A binder for this site has to deal with two kinds of chemistry at once: exposed aromatic and aliphatic side chains, and a rim crowded with positively charged lysines and arginines. The target is a ketopantoate reductase C-terminal domain-containing protein from Pseudomonadota, and the binder is a helical minibinder of 65 residues.

Target sequence: MNSARCPFEKVILGAYAGCGKAQRSFIAERMEVDCTSDIALNNCLMLIKLVRENARFALKVTDTTERLPFGKEMKIMAGGLAGLKSVIRRQMEKQPGQADIRDIHDLVQEAQATFGSLTVLPYPEIMKSVAAFRLRKRGRAS

Starting binder: SRAIRRLIRRLTAEFQAAKRSGNADAMRDILSELYELGEDNPEADRVANRLFNEYPAFKERQRRQ

Every structure and binding effect described here is a computed prediction, however believable it looks.

The binder's second helix lies against target Tyr16, Phe70 and the basic loop around Arg136, while its third runs from Phe70 past Leu13 to Phe26 and Met31. Each trial mutates the parent, meaning the best design so far, and is compared with it.

## Trial 1: S32A, E36M, D45Y, N49V

Together, S32A, E36M, D45Y and N49V score below the parent. The binder adopts a different pose. Glu36 had a salt bridge with target Arg134 and a hydrogen bond to the Arg136 backbone, whereas Met36 lies among Gly14, Tyr16, Phe70 and Leu135. Binder Ala32 also leaves Arg136, and Tyr45 and Val49 move from target Phe70 toward Met31. Removing so many polar groups may cost the binder its register, though no single mutation can be blamed.

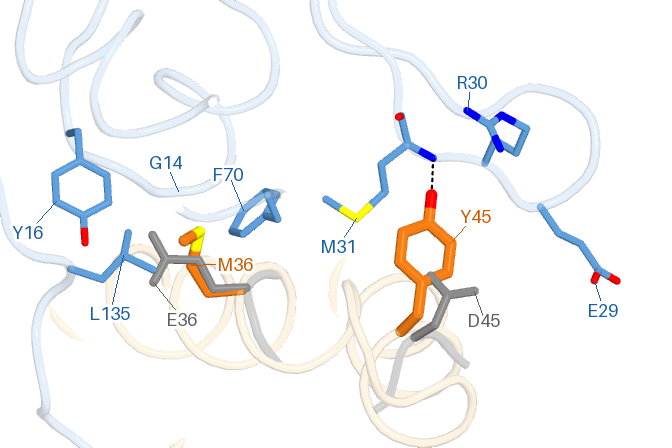
E36M and D45Y near target Tyr16, Met31, Phe70 and Leu135, with the old binder laid onto the new pose, old side chains gray, new ones orange and target residues blue. Dashes in these pictures mark polar contacts in a single prediction; the text counts only contacts that most of the models share.

## Trial 2: N49R

N49R scores above the parent and replaces it. On the third helix, Asn49 simply rested against target Phe70. Arg49 keeps that contact and adds a hydrogen bond to the backbone of target Leu68. Its length probably helps, letting the stem cover the ring while the tip reaches a backbone carbonyl.

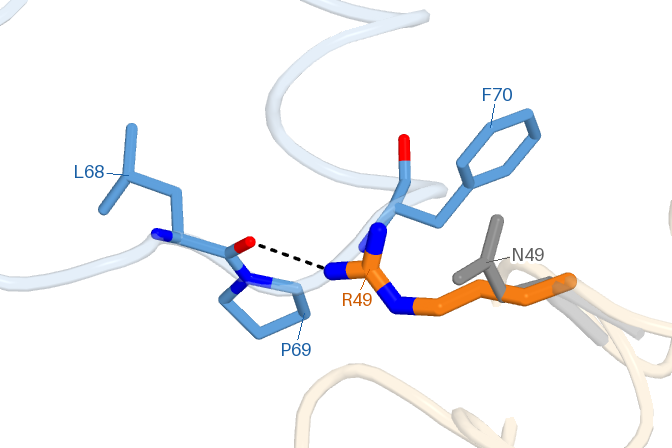
N49R beside target Leu68, Pro69 and Phe70.

## Trial 3: S32W, E36Y, G38L, E60F

The combination of S32W, E36Y, G38L and E60F falls far below the parent. The variant cannot be placed reliably, so its contacts are unknown. In the parent, Ser32 sits against target Arg136, Glu36 forms salt bridges with Arg134 and Arg136, Gly38 grazes Pro69, and Glu60 touches Phe26 and Met31. Added bulk and lost negative charge are both plausible causes.

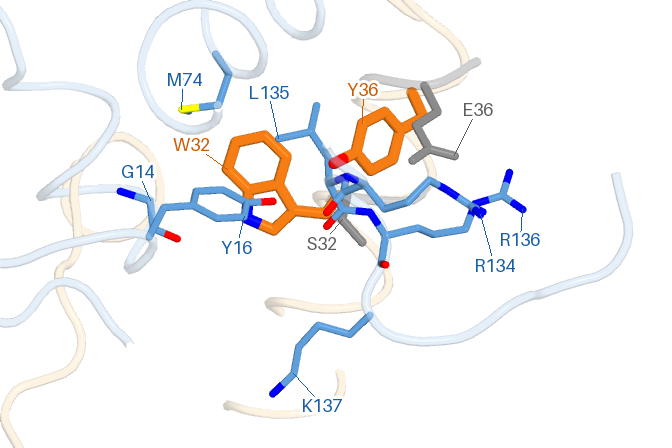
E36Y and S32W, laid onto the parent's pose, near target Tyr16 and Arg134 to Lys137.

## Trial 4: E39I

E39I scores level with the parent, which stays. Glu39, on the second helix, only brushes target Pro69, Gly71, Lys72 and Lys75. Ile39 settles against Gly71, but binder Arg28 and Glu36 each lose a hydrogen bond to the target backbone. The gain and losses may cancel.

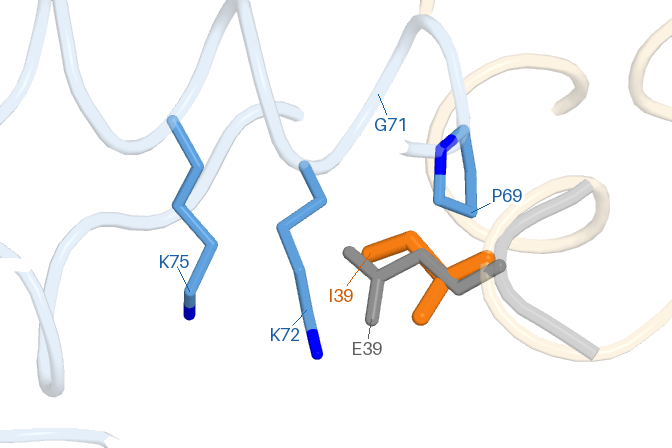
E39I with target Pro69, Gly71, Lys72 and Lys75.

## Trial 5: D45E

With D45E, the design scores below the parent. Like Asp45, Glu45 touches target Pro69 and hydrogen-bonds to the Phe70 backbone, and it adds contact with Phe70. However, binder Arg49 loses its bond to target Leu68, and Tyr35 leaves Gly71. The charge is unchanged, so the extra methylene probably upsets the spacing against this loop.

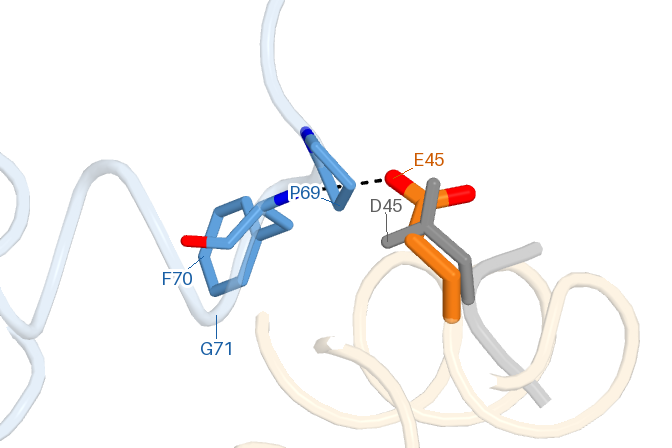
D45E next to target Pro69, Phe70 and Gly71.

## Trial 6: E60D

E60D comes in below the parent. Near the end of the third helix, Glu60 spans target Phe26 and Met31. The shorter Asp60 reaches only Met31, and binder Arg64 also loses Phe26. Glutamate's carbon stem seems useful here for covering a nonpolar strand surface.

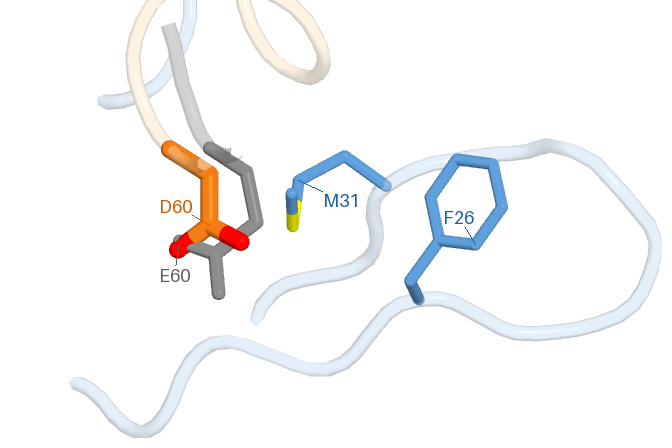
E60D with target Phe26 and Met31.

## Trial 7: Y35V

Y35V scores below the parent. Tyr35 reaches from the second helix into a patch formed by target Tyr16, Phe70, Gly71, Met74 and Leu135. Val35 retains only Phe70 and Leu135, and the pose shifts, pulling binder Glu33 off target Arg136 and Arg140. Valine is probably too short for the space, and its branching also suits a helix poorly.

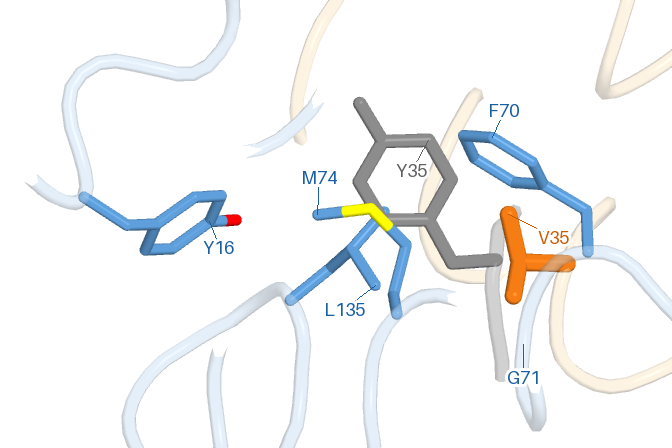
Y35V among target Tyr16, Phe70, Gly71, Met74 and Leu135.

## Trial 8: Y35M

Y35M scores above the parent and is carried forward. Met35 touches less of the target than tyrosine did, but unlike valine it holds both Tyr16 and Phe70. Nearby, binder Glu39 gains a salt bridge with target Lys75. A long, flexible side chain may fit between the aromatics while allowing the helix to seat better.

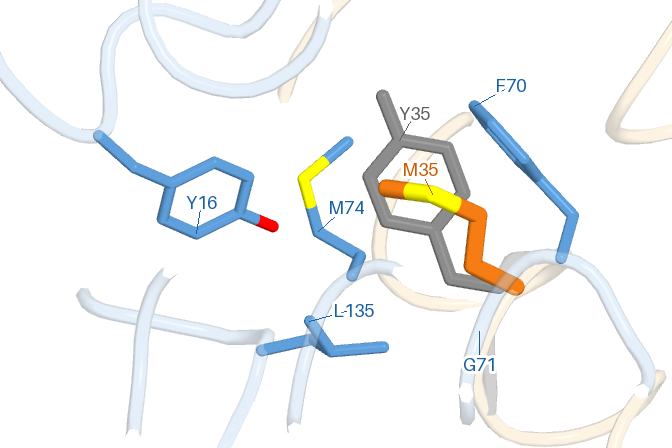
Y35M among target Tyr16, Phe70, Gly71, Met74 and Leu135.

## Trial 9: E33W, M35N, G38E, D45W

E33W, M35N, G38E and D45W together land far below the parent. No dependable pose emerges. The mutations remove Glu33's salt bridge with target Arg140, put a short polar group where Met35 met Tyr16 and Phe70, add charge near Pro69, and replace the Asp45 that bonded to the Phe70 backbone. Any of these could contribute.

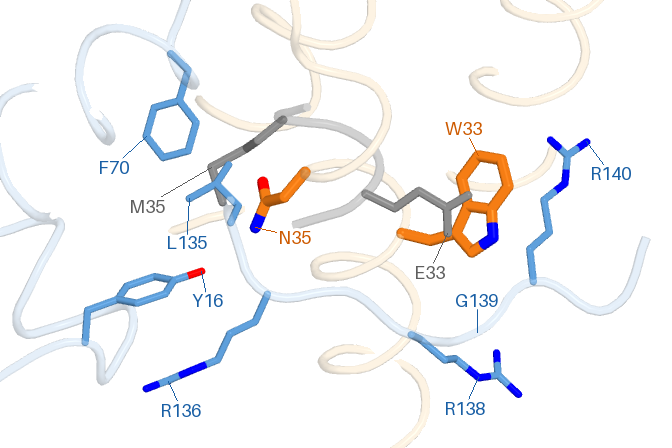
M35N and E33W with target Tyr16, Phe70, Leu135, Arg136 and Arg140.

## Trial 10: A57I

A57I scores about the same as the parent, so Ala57 remains. Both side chains touch target Phe26 from the third helix, but with isoleucine present, binder Arg61 loses that ring. The larger residue appears to redistribute contact without improving it.

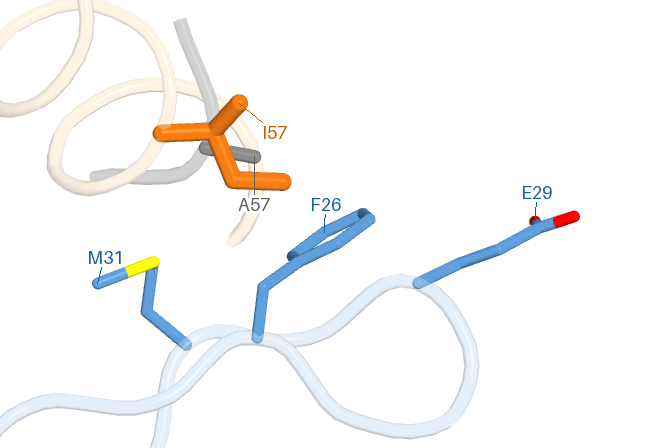
A57I beside target Phe26, Glu29 and Met31.

## Trial 11: R28H, E39I, F52H, A57I

The set R28H, E39I, F52H and A57I roughly matches the parent and is not kept. His28 preserves arginine's hydrogen bond to the target Gly14 backbone and its contact with Tyr16. Ile39 touches target Gly71 and Lys75, and the Lys75 salt bridge passes to binder Glu36. Compared with Phe52, His52 gives up target Gly14 and Met74 but bonds to the Lys10 backbone, while Ile57 adds Met31. These exchanges may balance out.

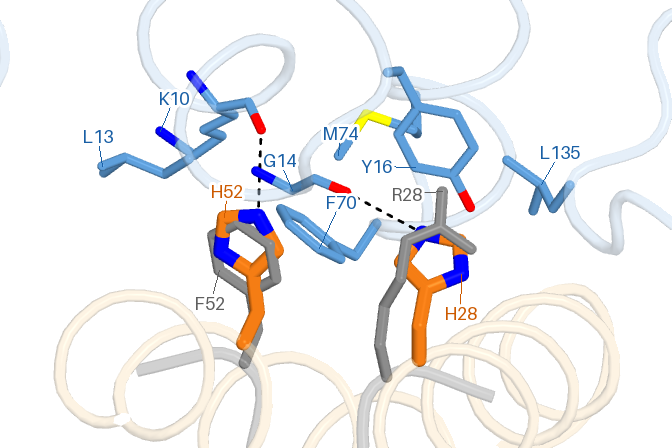
F52H and R28H with target Lys10, Leu13, Gly14, Tyr16 and Phe70.

## Trial 12: R28H, E33D, E39I, P56A

R28H, E33D, E39I and P56A score above the parent, and all four are carried forward. His28 keeps its bond to target Gly14 and adds contact with Lys137. Position 33 switches its salt bridge from target Arg140 to Arg136, which binder Asp29 now pairs with too. Ile39 lies against target Gly71 and Lys75, while binder Glu36 trades its bonds to the Leu135 and Arg136 backbone for a salt bridge with Lys75. Ala56 touches target Leu13 and Met31, as proline did.

Better charge pairing could explain the gain, as could removing a proline from a helix. The credit belongs to the group, since E39I alone made little difference earlier and the others are never tested singly.

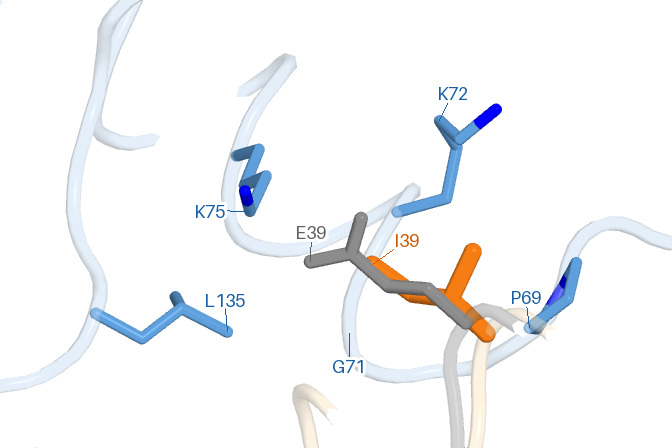
E39I with target Gly71, Lys72, Lys75 and Leu135.

## Trial 13: A57W

A57W leaves the design about even with the parent, which is retained. Where alanine touched only target Phe26, Trp57 also covers Glu29 and Met31. Meanwhile binder Glu60 loses Met31 and Arg64 loses Phe26. As with isoleucine, the added bulk seems to take over surface that its neighbors already covered.

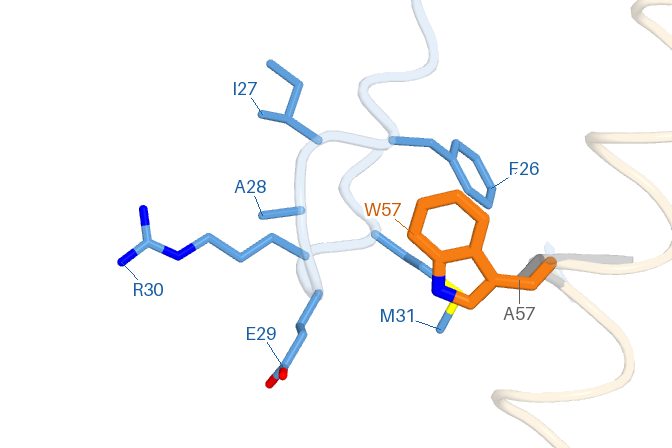
A57W against target Phe26, Glu29 and Met31.

## Trial 14: S32E, M35Y, R49F, F52Y

Combining S32E, M35Y, R49F and F52Y drops the design far below the parent. Phe49 still touches target Phe70 but cannot make arginine's hydrogen bond to Leu68. Tyr35 adds target Met74, Glu32 shifts from Leu135 toward Lys137, and Tyr52 keeps phenylalanine's partners while bringing a hydroxyl to a largely nonpolar spot. Undoing the earlier gains at 35 and 49 probably matters, but the contacts do not explain the size of the fall.

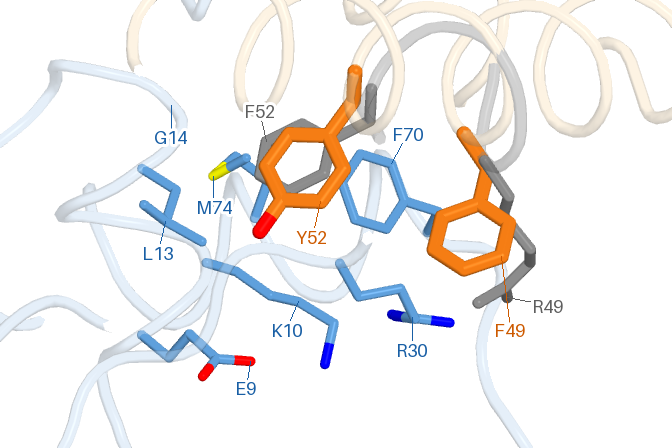
F52Y and R49F with target Lys10, Leu13, Gly14, Phe70 and Met74.

## Trial 15: D25K, S32A, F52H, Y55F

D25K, S32A, F52H and Y55F score on a par with the parent and are left behind. Asp25 was only just in reach of target Arg138, and Lys25 sits near the like charge of Arg140. Ala32 keeps serine's contacts with target Leu135 and Arg136. His52 again loses target Gly14 and Met74, but Phe55 adds Ala15 and binder Met35 picks up Gly71 and Met74, perhaps compensating.

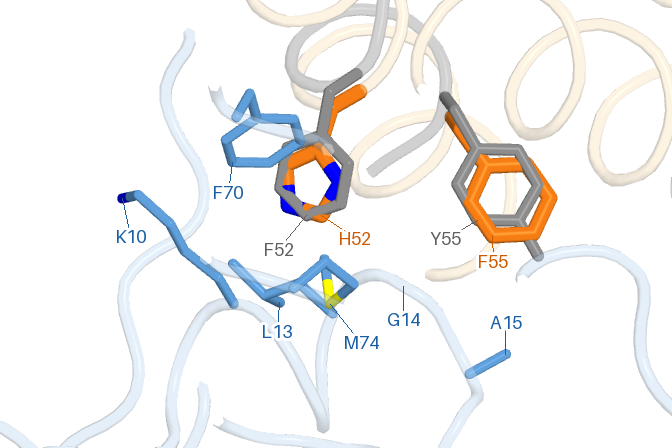
F52H and Y55F with target Lys10, Leu13, Gly14, Ala15 and Phe70.

## Trial 16: M35S

M35S scores below the parent and is discarded. Met35 touches target Tyr16, Phe70 and Leu135, whereas Ser35 reaches only Phe70. Binder His28 also loses its bond to Gly14, and Asp29 and Glu36 lose their salt bridges to target Arg136 and Lys75. As with valine, a short side chain seems to leave the patch underfilled and unsettle the helix.

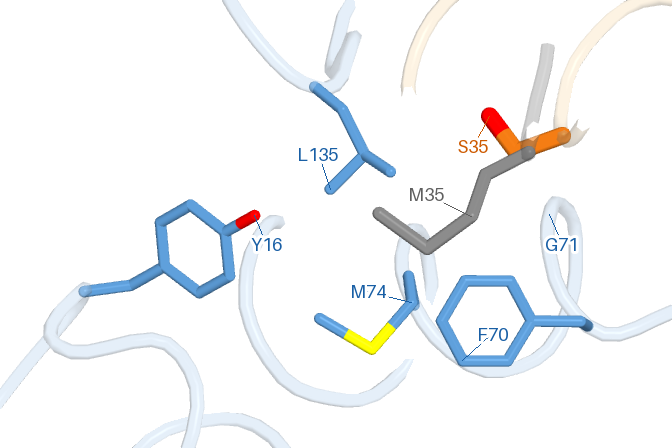
M35S among target Tyr16, Phe70, Gly71, Met74 and Leu135.

## What the predictions favor

The best design is the one from trial 12, carrying R28H, E33D, Y35M, E39I, N49R and P56A. It scores far above the start, and its interface is predicted with confidence.

Final binder: SRAIRRLIRRLTAEFQAAKRSGNADAMHDILSDLMELGIDNPEADRVARRLFNEYAAFKERQRRQ

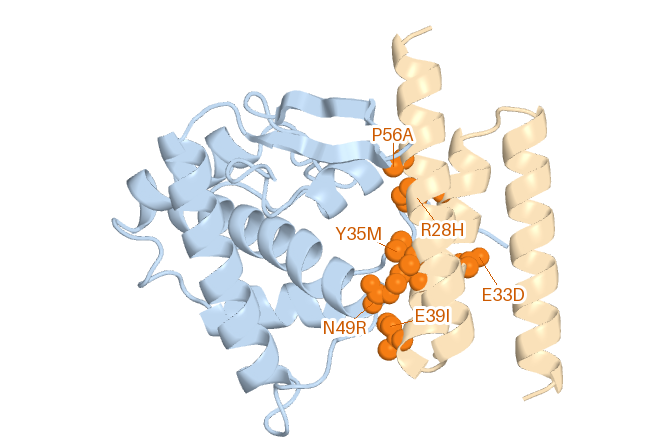
The whole final complex, with the target pale blue, the binder pale orange and the side chains that differ from the start as orange spheres.

The predictions favor a binder that surrounds target Phe70. Binder position 35 does best with a long, flexible, nonpolar side chain that also reaches target Tyr16. Position 49 favors arginine, which bonds to the Leu68 backbone, and 45 prefers aspartate to glutamate at the Phe70 backbone. Phenylalanine at 52 covers the adjoining surface around target Leu13 and Met74, although histidine is tolerated in combinations.

Around that center, the best design uses acids at 29, 33 and 36 to pair with target Arg136, Arg138 and Lys75, and histidine at 28 to bond to the Gly14 backbone. At the far end, glutamate at 60 has the reach for target Phe26 and Met31, and alanine is enough at 57.

The changes to avoid are short side chains at 35, a longer acid at 45, a shorter one at 60, and clusters of bulky replacements for polar interface residues. More contact from one side chain brings little predicted benefit when its neighbors lose theirs.